# Editing a minibinder against RecX

The target was the regulatory protein RecX, a bacterial modulator of the recombinase RecA. Its binding site was mostly helical and rich in arginine and lysine, with hydrophobic patches among the charges.

Target sequence: MSTQEATPRDDAIRLLARRDYSRSELMSRLAARGHAPDDIASLLDALADEGLQSDARFAEQFVRSRLSRGQGAMKIRAELGARGVTDEVAREALEGEAPDWHRLACEALAKRFDSPGRDPRERAKRERFLASRGFDFEQVRHAMAHAWENTR

Starting binder, 66 residues: SSFTEKLRWAIFINQLGELDDDDGDDDISPDDKKFDKLLLMAYIKKAIAIENGEVDEDSDVNDFLR

Folding the sequences together gives this model.
Amino acid sequence: MSTQEATPRDDAIRLLARRDYSRSELMSRLAARGHAPDDIASLLDALADEGLQSDARFAEQFVRSRLSRGQGAMKIRAELGARGVTDEVAREALEGEAPDWHRLACEALAKRFDSPGRDPRERAKRERFLASRGFDFEQVRHAMAHAWENTR
Amino acid sequence: SSFTEKLRWAIFINQLGELDDDDGDDDISPDDKKFDKLLLMAYIKKAIAIENGEVDEDSDVNDFLR
């Protein structure tokens, strides 16, 4: 018996004690530590059954964090997908937060820029900023029209 | 606004990103710059799907990001 080697479960518990992980992210972390793929798959199923790992809980925490950073739904959904979360789970997490996308787009824009911009290049720079944050076309147009109405 | 207007907008945003990157200008993170390119690709894929009769203009562009 090697008492100096951590089991996949011990490693997973240490990771999960610090924060939530998606199944895919936890799988990658355990693989990087040299654990066998079959052992990892079985462990992740067990951890999900026990409620210690949850893609739904991960997605909820992820959404809250990214909303606080001023990110829009398109990017949040894409990033959750890249982490192995299904779009169904991602959309459910977003719906649970029920964000006011128009207000959030306005806030992100006004936090970065003091004014709407005077010429087409300045306006395009502001639009690119919001698009890069994952706001959709209508949200960007709304924010460009309204973001500086409440600068008092 | 029509899908064609949104596609032109995505093309313009990507072209502006190429200019901004060269100037060393701006606060857009590397991760946000990567998203610019993903967004343009999604609109192109949707345009092709519309031309092929697979979806309409009301379809969710996020389906082309995944």

All structures and binding changes were computed, and none was measured experimentally. Each step edited the best design so far and was compared with it. Below, residues numbered up to 66 belong to the binder, and all higher numbers to the target.

## Step 1: L65→F

L65, in the binder's C-terminal loop, rested against target A78. Replacing it with phenylalanine was predicted to boost binding, and the edit was kept. F65 reached M74 as well as A78, so the larger ring probably covered more of this hydrophobic patch.

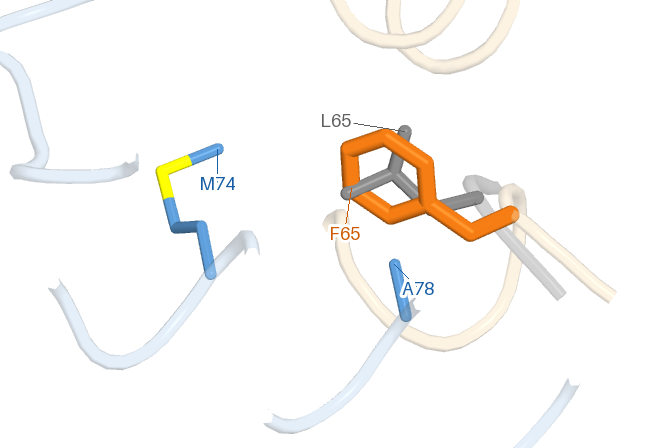
L65→F beside M74 and A78, with the old side chain gray, the new one orange and target residues blue. These views use one predicted model apiece and draw its polar contacts as dashes; the description keeps to bonds found in a majority of the models.

## Step 2: F35→Y

F35 in helix 2 lay against target M74, K75, S132 and G134. Tyrosine here was expected to reduce affinity and was dropped. The ring kept the same partners, but binder L39 lost M74, and salt bridges from K6 to E138 and D21 to R128 disappeared. The added hydroxyl may have fitted poorly in this snug site.

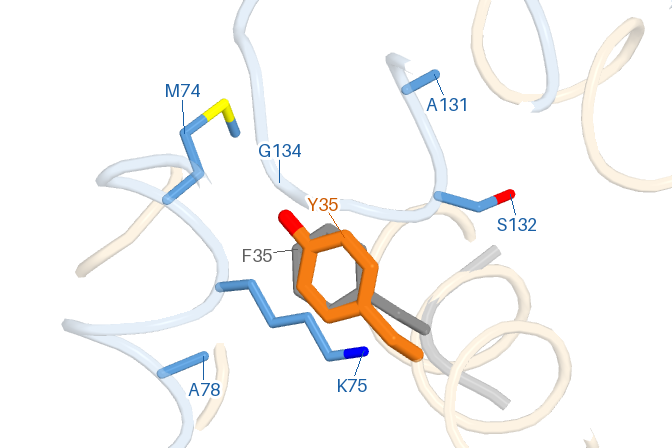
F35→Y among M74, K75, S132 and G134.

## Step 3: G17→E/F35→L

G17 in helix 1 only grazed target R128, while F35 occupied its site between M74 and S132. The pair was predicted to diminish binding sharply and was discarded. The variant could not be placed reliably on the target, leaving no contacts to interpret. Crowding at position 17 or loss of the ring at 35 could have been responsible.

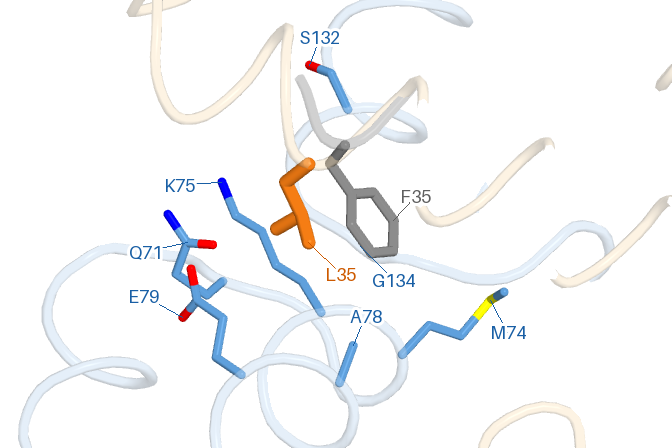
F35→L near M74, K75, S132 and G134, with the variant laid onto the earlier design's pose.

## Step 4: D20→L/N62→Q

D20 in helix 1 formed a salt bridge with target R128. N62, in the C-terminal loop, touched R77 and hydrogen-bonded to the M74 backbone. Together the edits were expected to enhance affinity, and both were carried forward. L20 lay against K125, while Q62 retained the old contacts and also nestled against M74. Added nonpolar contact may have outweighed the lost salt bridge, since lysine offers a hydrocarbon stem beneath its charge.

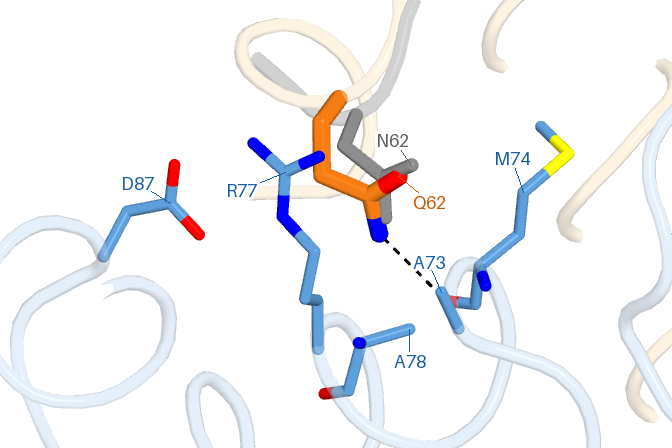
N62→Q beside M74, R77 and A78.

## Step 5: D25→E/D36→L

D25, in the loop between the helices, paired with target R121 and K125. D36 in helix 2 paired with R128 and touched S132. A large boost in binding was predicted, and both edits were retained. E25 kept only the R121 bridge, and L36 settled against R128, A131 and S132. Binder D26 now paired with R128, while D21 no longer did. Leucine plausibly suited this partly nonpolar surface while a loop acid balanced the arginine's charge, although neither edit was tested alone.

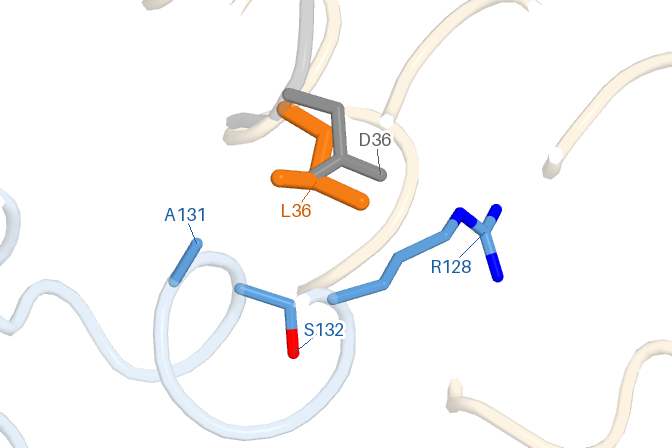
D36→L against R128, A131 and S132.

## Step 6: I13→L/I28→L

I13 in helix 1 touched target R128 and made a backbone hydrogen bond with it, while loop residue I28 contacted R128 and F129. The double swap was expected to help and joined the best design so far. Both leucines kept their packing partners, the hydrogen bond vanished, and binder L20 gained contact with R128. The different branching may have fitted better around the arginine, but the contacts offered little explanation.

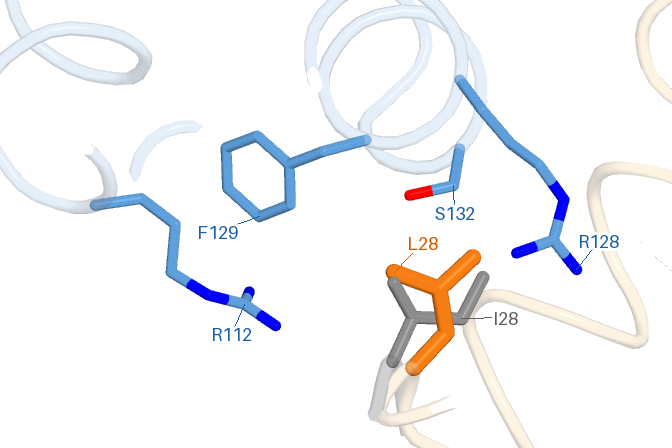
I28→L near R112, R128, F129 and S132.

## Step 7: V61→I/Q62→S

In the C-terminal loop, V61 brushed target M74, while Q62 touched M74 and R77 and hydrogen-bonded to the M74 backbone. Predicted binding was essentially unchanged, so neither edit was adopted. I61 made fuller contact with M74, whereas S62 retained only R77. The changes may have offset each other, or both may have mattered little.

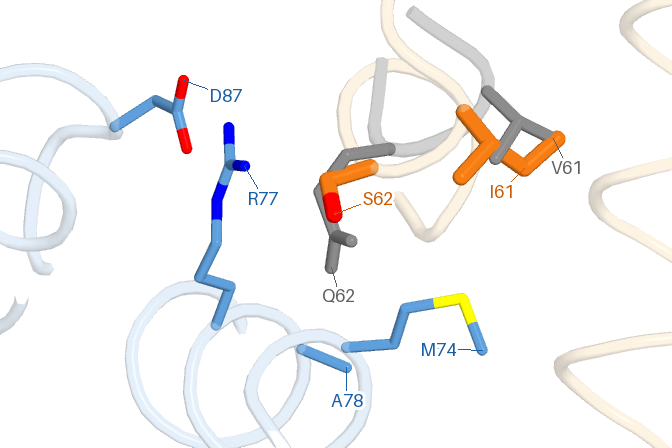
V61→I/Q62→S near M74, R77 and A78.

## Step 8: K6→R/Y43→F

K6 in helix 1 leaned on target F137, and Y43 lay at the edge of M74 from helix 2. Affinity was expected to fall steeply, and the pair was rejected. Neither new residue held a stable target contact, and binder F65 lost M74. These conservative edits apparently loosened both hydrophobic patches, though their separate effects were unknown.

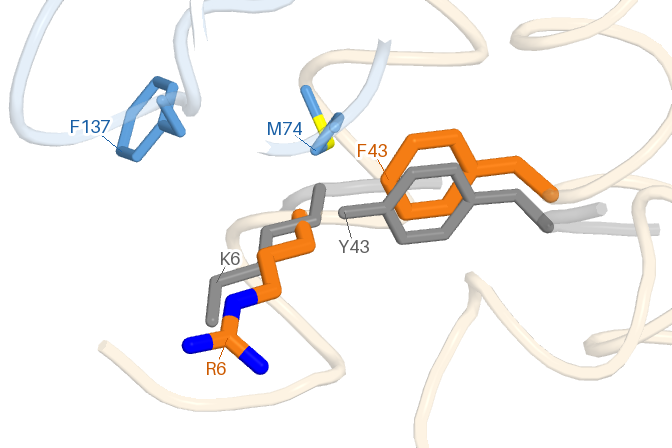
K6→R/Y43→F with F137 and M74.

## Step 9: Q62→S

This edit alone shortened Q62, which contacted target R77 and M74, including the latter's backbone. It was expected neither to help nor to hurt, and glutamine stayed. S62 touched only R77, while binder D63 gained a salt bridge to that arginine. The hydrogen bond to M74 therefore seemed dispensable, perhaps because neighbouring residues compensated.

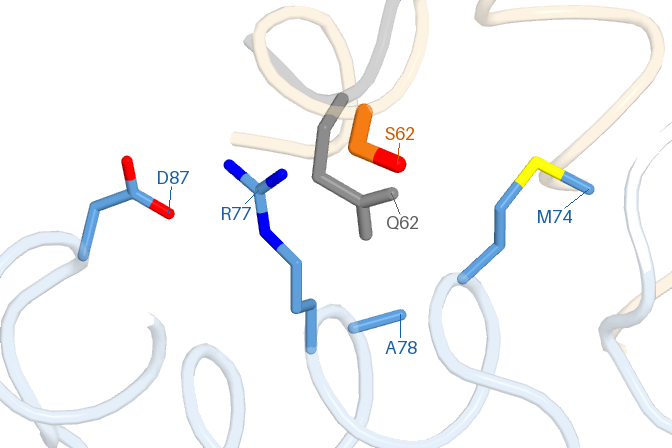
Q62→S near M74, R77 and D87.

## Step 10: F12→Y/L20→Q

Along helix 1, F12 touched target A124, and L20 spanned K125 and R128. These more polar replacements were predicted to diminish binding and were set aside. Y12 only skimmed A124 and E127, and Q20 traded its packing for a hydrogen bond to R128. That exposed bond, competing with water, probably did not repay the lost nonpolar contact.

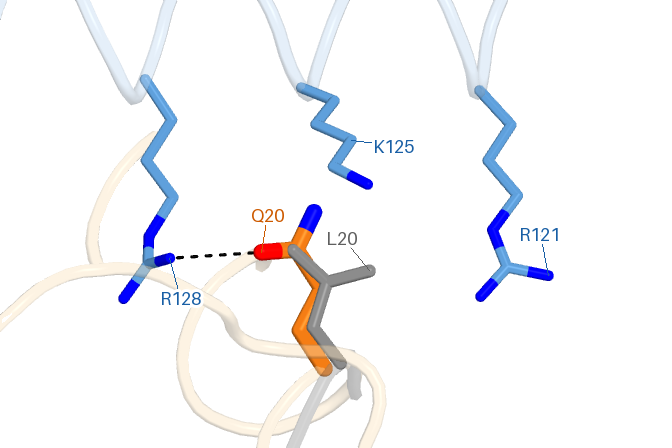
L20→Q beside R121, K125 and R128.

## Step 11: D32→A/F35→Y

D32 in helix 2 formed salt bridges with target K75 and R133 and touched S132, next to the site holding F35. The combination was expected to hurt badly and was not kept. The modelled binder shifted, placing A32 against E79 and Y35 against A78 and G81, while L20 and L39 lost their contacts. Tyrosine alone had cost less in step 2, suggesting that D32 helped hold the helix in place.

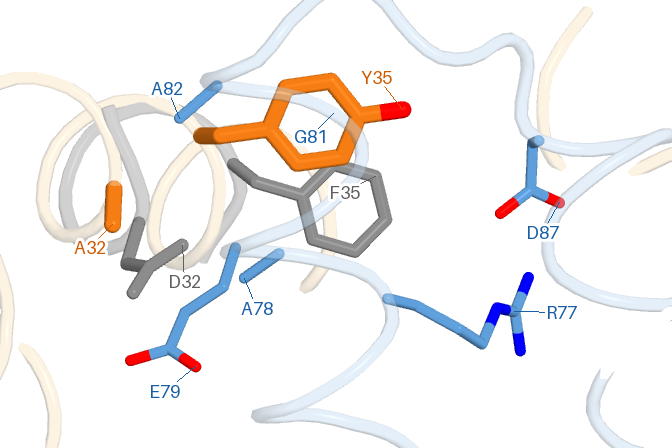
D32→A/F35→Y near A78, E79 and G81, with the old binder laid onto the new pose.

## Step 12: W9→L/D31→Y

W9 in helix 1 covered target A131, F137 and V140. D31 in helix 2 paired with K75 but sat near the like-charged E79. The edits were predicted to diminish binding greatly, and both were discarded. L9 reached only F137, while Y31 touched K75 and hydrogen-bonded to E79. Leucine was probably too small for the tryptophan's site, although the lost salt bridge may also have contributed.

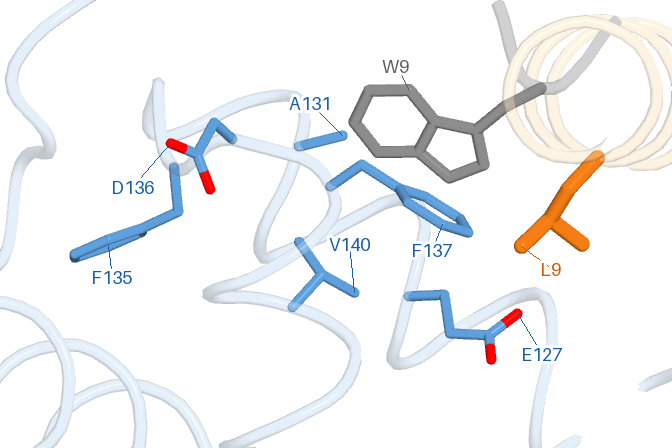
W9→L near A131, F137 and V140.

## Step 13: S1→A/D27→M

The N-terminal S1 touched target F137, and loop residue D27 paired with R112. No appreciable change in affinity was expected, and the best design so far stood. A1 still touched F137 and added a backbone hydrogen bond with E138, while M27 replaced the salt bridge with a backbone hydrogen bond to R112. Binder E5 also lost its bridge to R141, so these peripheral contacts appeared exchangeable.

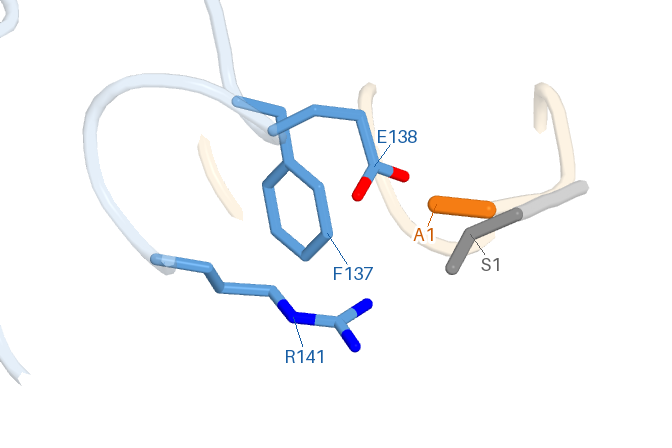
S1→A near F137, E138 and R141.

## Step 14: L20→F/D23→F

At the end of helix 1, L20 lay across target K125 and R128, and D23 paired with R121. Introducing both phenylalanines was expected to reduce affinity, so neither was kept. F20 extended the packing to R121, but F23 found no lasting partner. Exchanging a salt bridge for an unused hydrophobic ring may have cancelled any benefit at position 20.

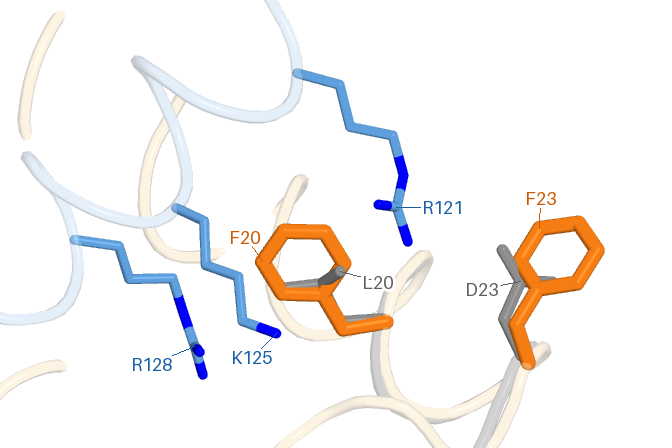
L20→F/D23→F near R121, K125 and R128.

## Step 15: V61→R/F65→Y

V61 lay at the fringe of target M74, and F65 covered M74 and A78. The prediction was for diminished binding, and the variant was dropped. R61 merely grazed R77, Y65 moved to G81, and binder Q62 lost its hold on M74. The tail seemed to slide off its patch, possibly because of the hydroxyl or the positive charge near R77.

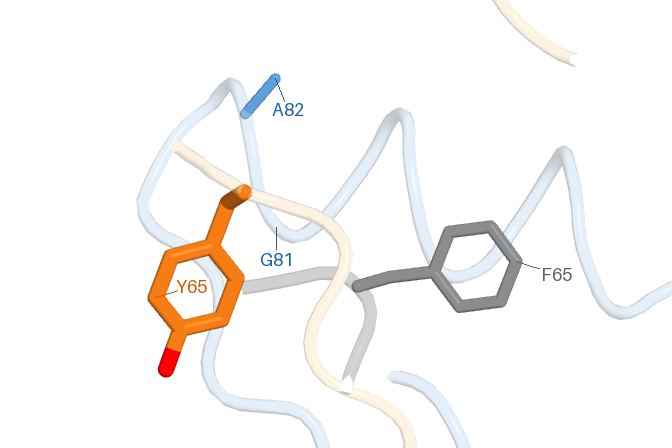
F65→Y near G81 and A82, with the old binder laid onto the new pose.

## Step 16: D31→N/D32→T

Both helix 2 aspartates paired with target K75, and D32 also engaged R133 and S132. Neutralising them was expected to reduce affinity severely, so the acids remained. N31 had no persistent contact, T32 scarcely reached S132, and binder L20 came away from K125 and R128. As in step 11, negative charge here appeared important for positioning the binder.

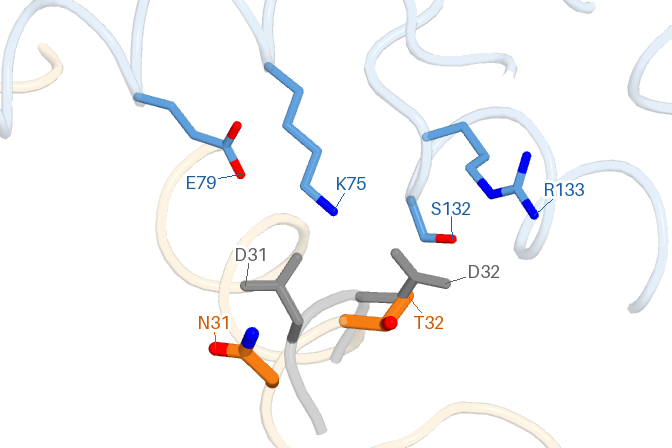
D31→N/D32→T near K75, E79, S132 and R133.

## Step 17: P30→E

P30, at the start of helix 2, had no regular contact with the target. Glutamate left predicted binding about the same and was not adopted. E30 also found no partner, suggesting that extra negative charge did little without a basic residue within reach.

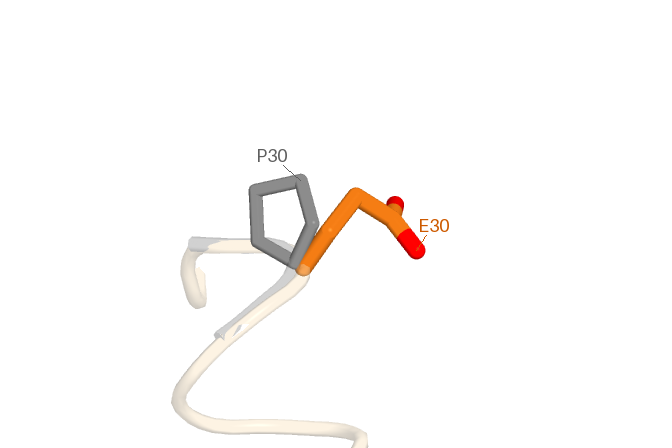
P30→E, with no target residue close enough to be drawn.

## Step 18: L36→Y/F65→N

L36 in helix 2 contacted target R128, A131 and S132, while F65 covered M74 and A78. This pair was expected to hurt and was rejected. Y36 lost R128, as did binder L16 and L20, and N65 only brushed A78. Disturbed packing around the arginine and a polar side chain on the hydrophobic patch were both plausible causes.

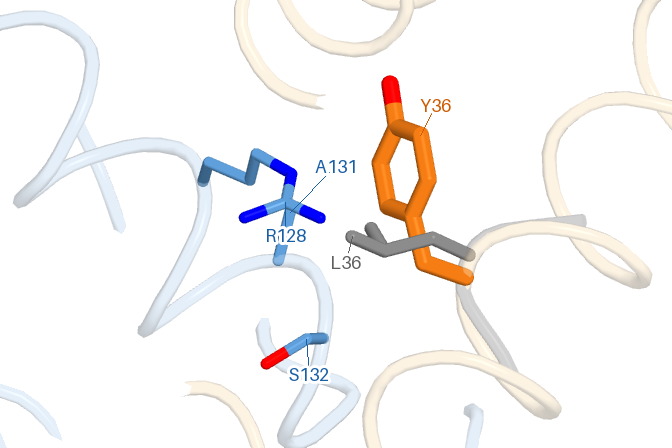
L36→Y beside R128, A131 and S132.

## The final design

The best design overall came from step 6 and carried I13→L/D20→L/D25→E/I28→L/D36→L/N62→Q/L65→F. It was predicted to bind far better than the starting design, with a confidently modelled interface.

Final sequence: SSFTEKLRWAIFLNQLGELLDDDGEDDLSPDDKKFLKLLLMAYIKKAIAIENGEVDEDSDVQDFFR

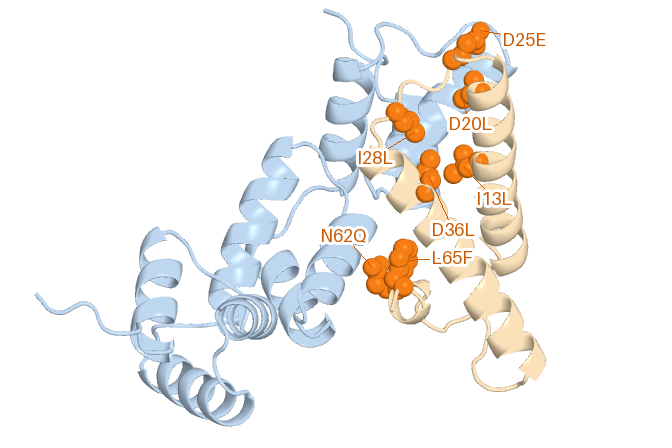
The final complex, with the target pale blue, the binder pale orange and side chains that differ from the start as orange spheres.

## What RecX wants from a binder

The predictions favored nonpolar packing around target R128, supplied by leucines at binder positions 13, 16, 20, 28 and 36. Acids at 23, 25 and 26 met R121 and R128 nearby. They also favored retaining D31 and D32 opposite K75 and R133, W9 over A131, F137 and V140, and K6 beside F137. Most of this evidence came from paired edits, so individual contributions remained uncertain.

The clearest single-edit preferences were for phenylalanine: over tyrosine at 35, between M74 and S132, and over leucine at 65, against M74 and A78. Positions 1, 27, 30 and 62 tolerated the replacements tried.

The predictions argued against neutralising the helix 2 acid pair, shrinking the aromatic anchors, adding polar groups at the hydrophobic contacts, or trading a salt bridge for a ring with nothing to rest against.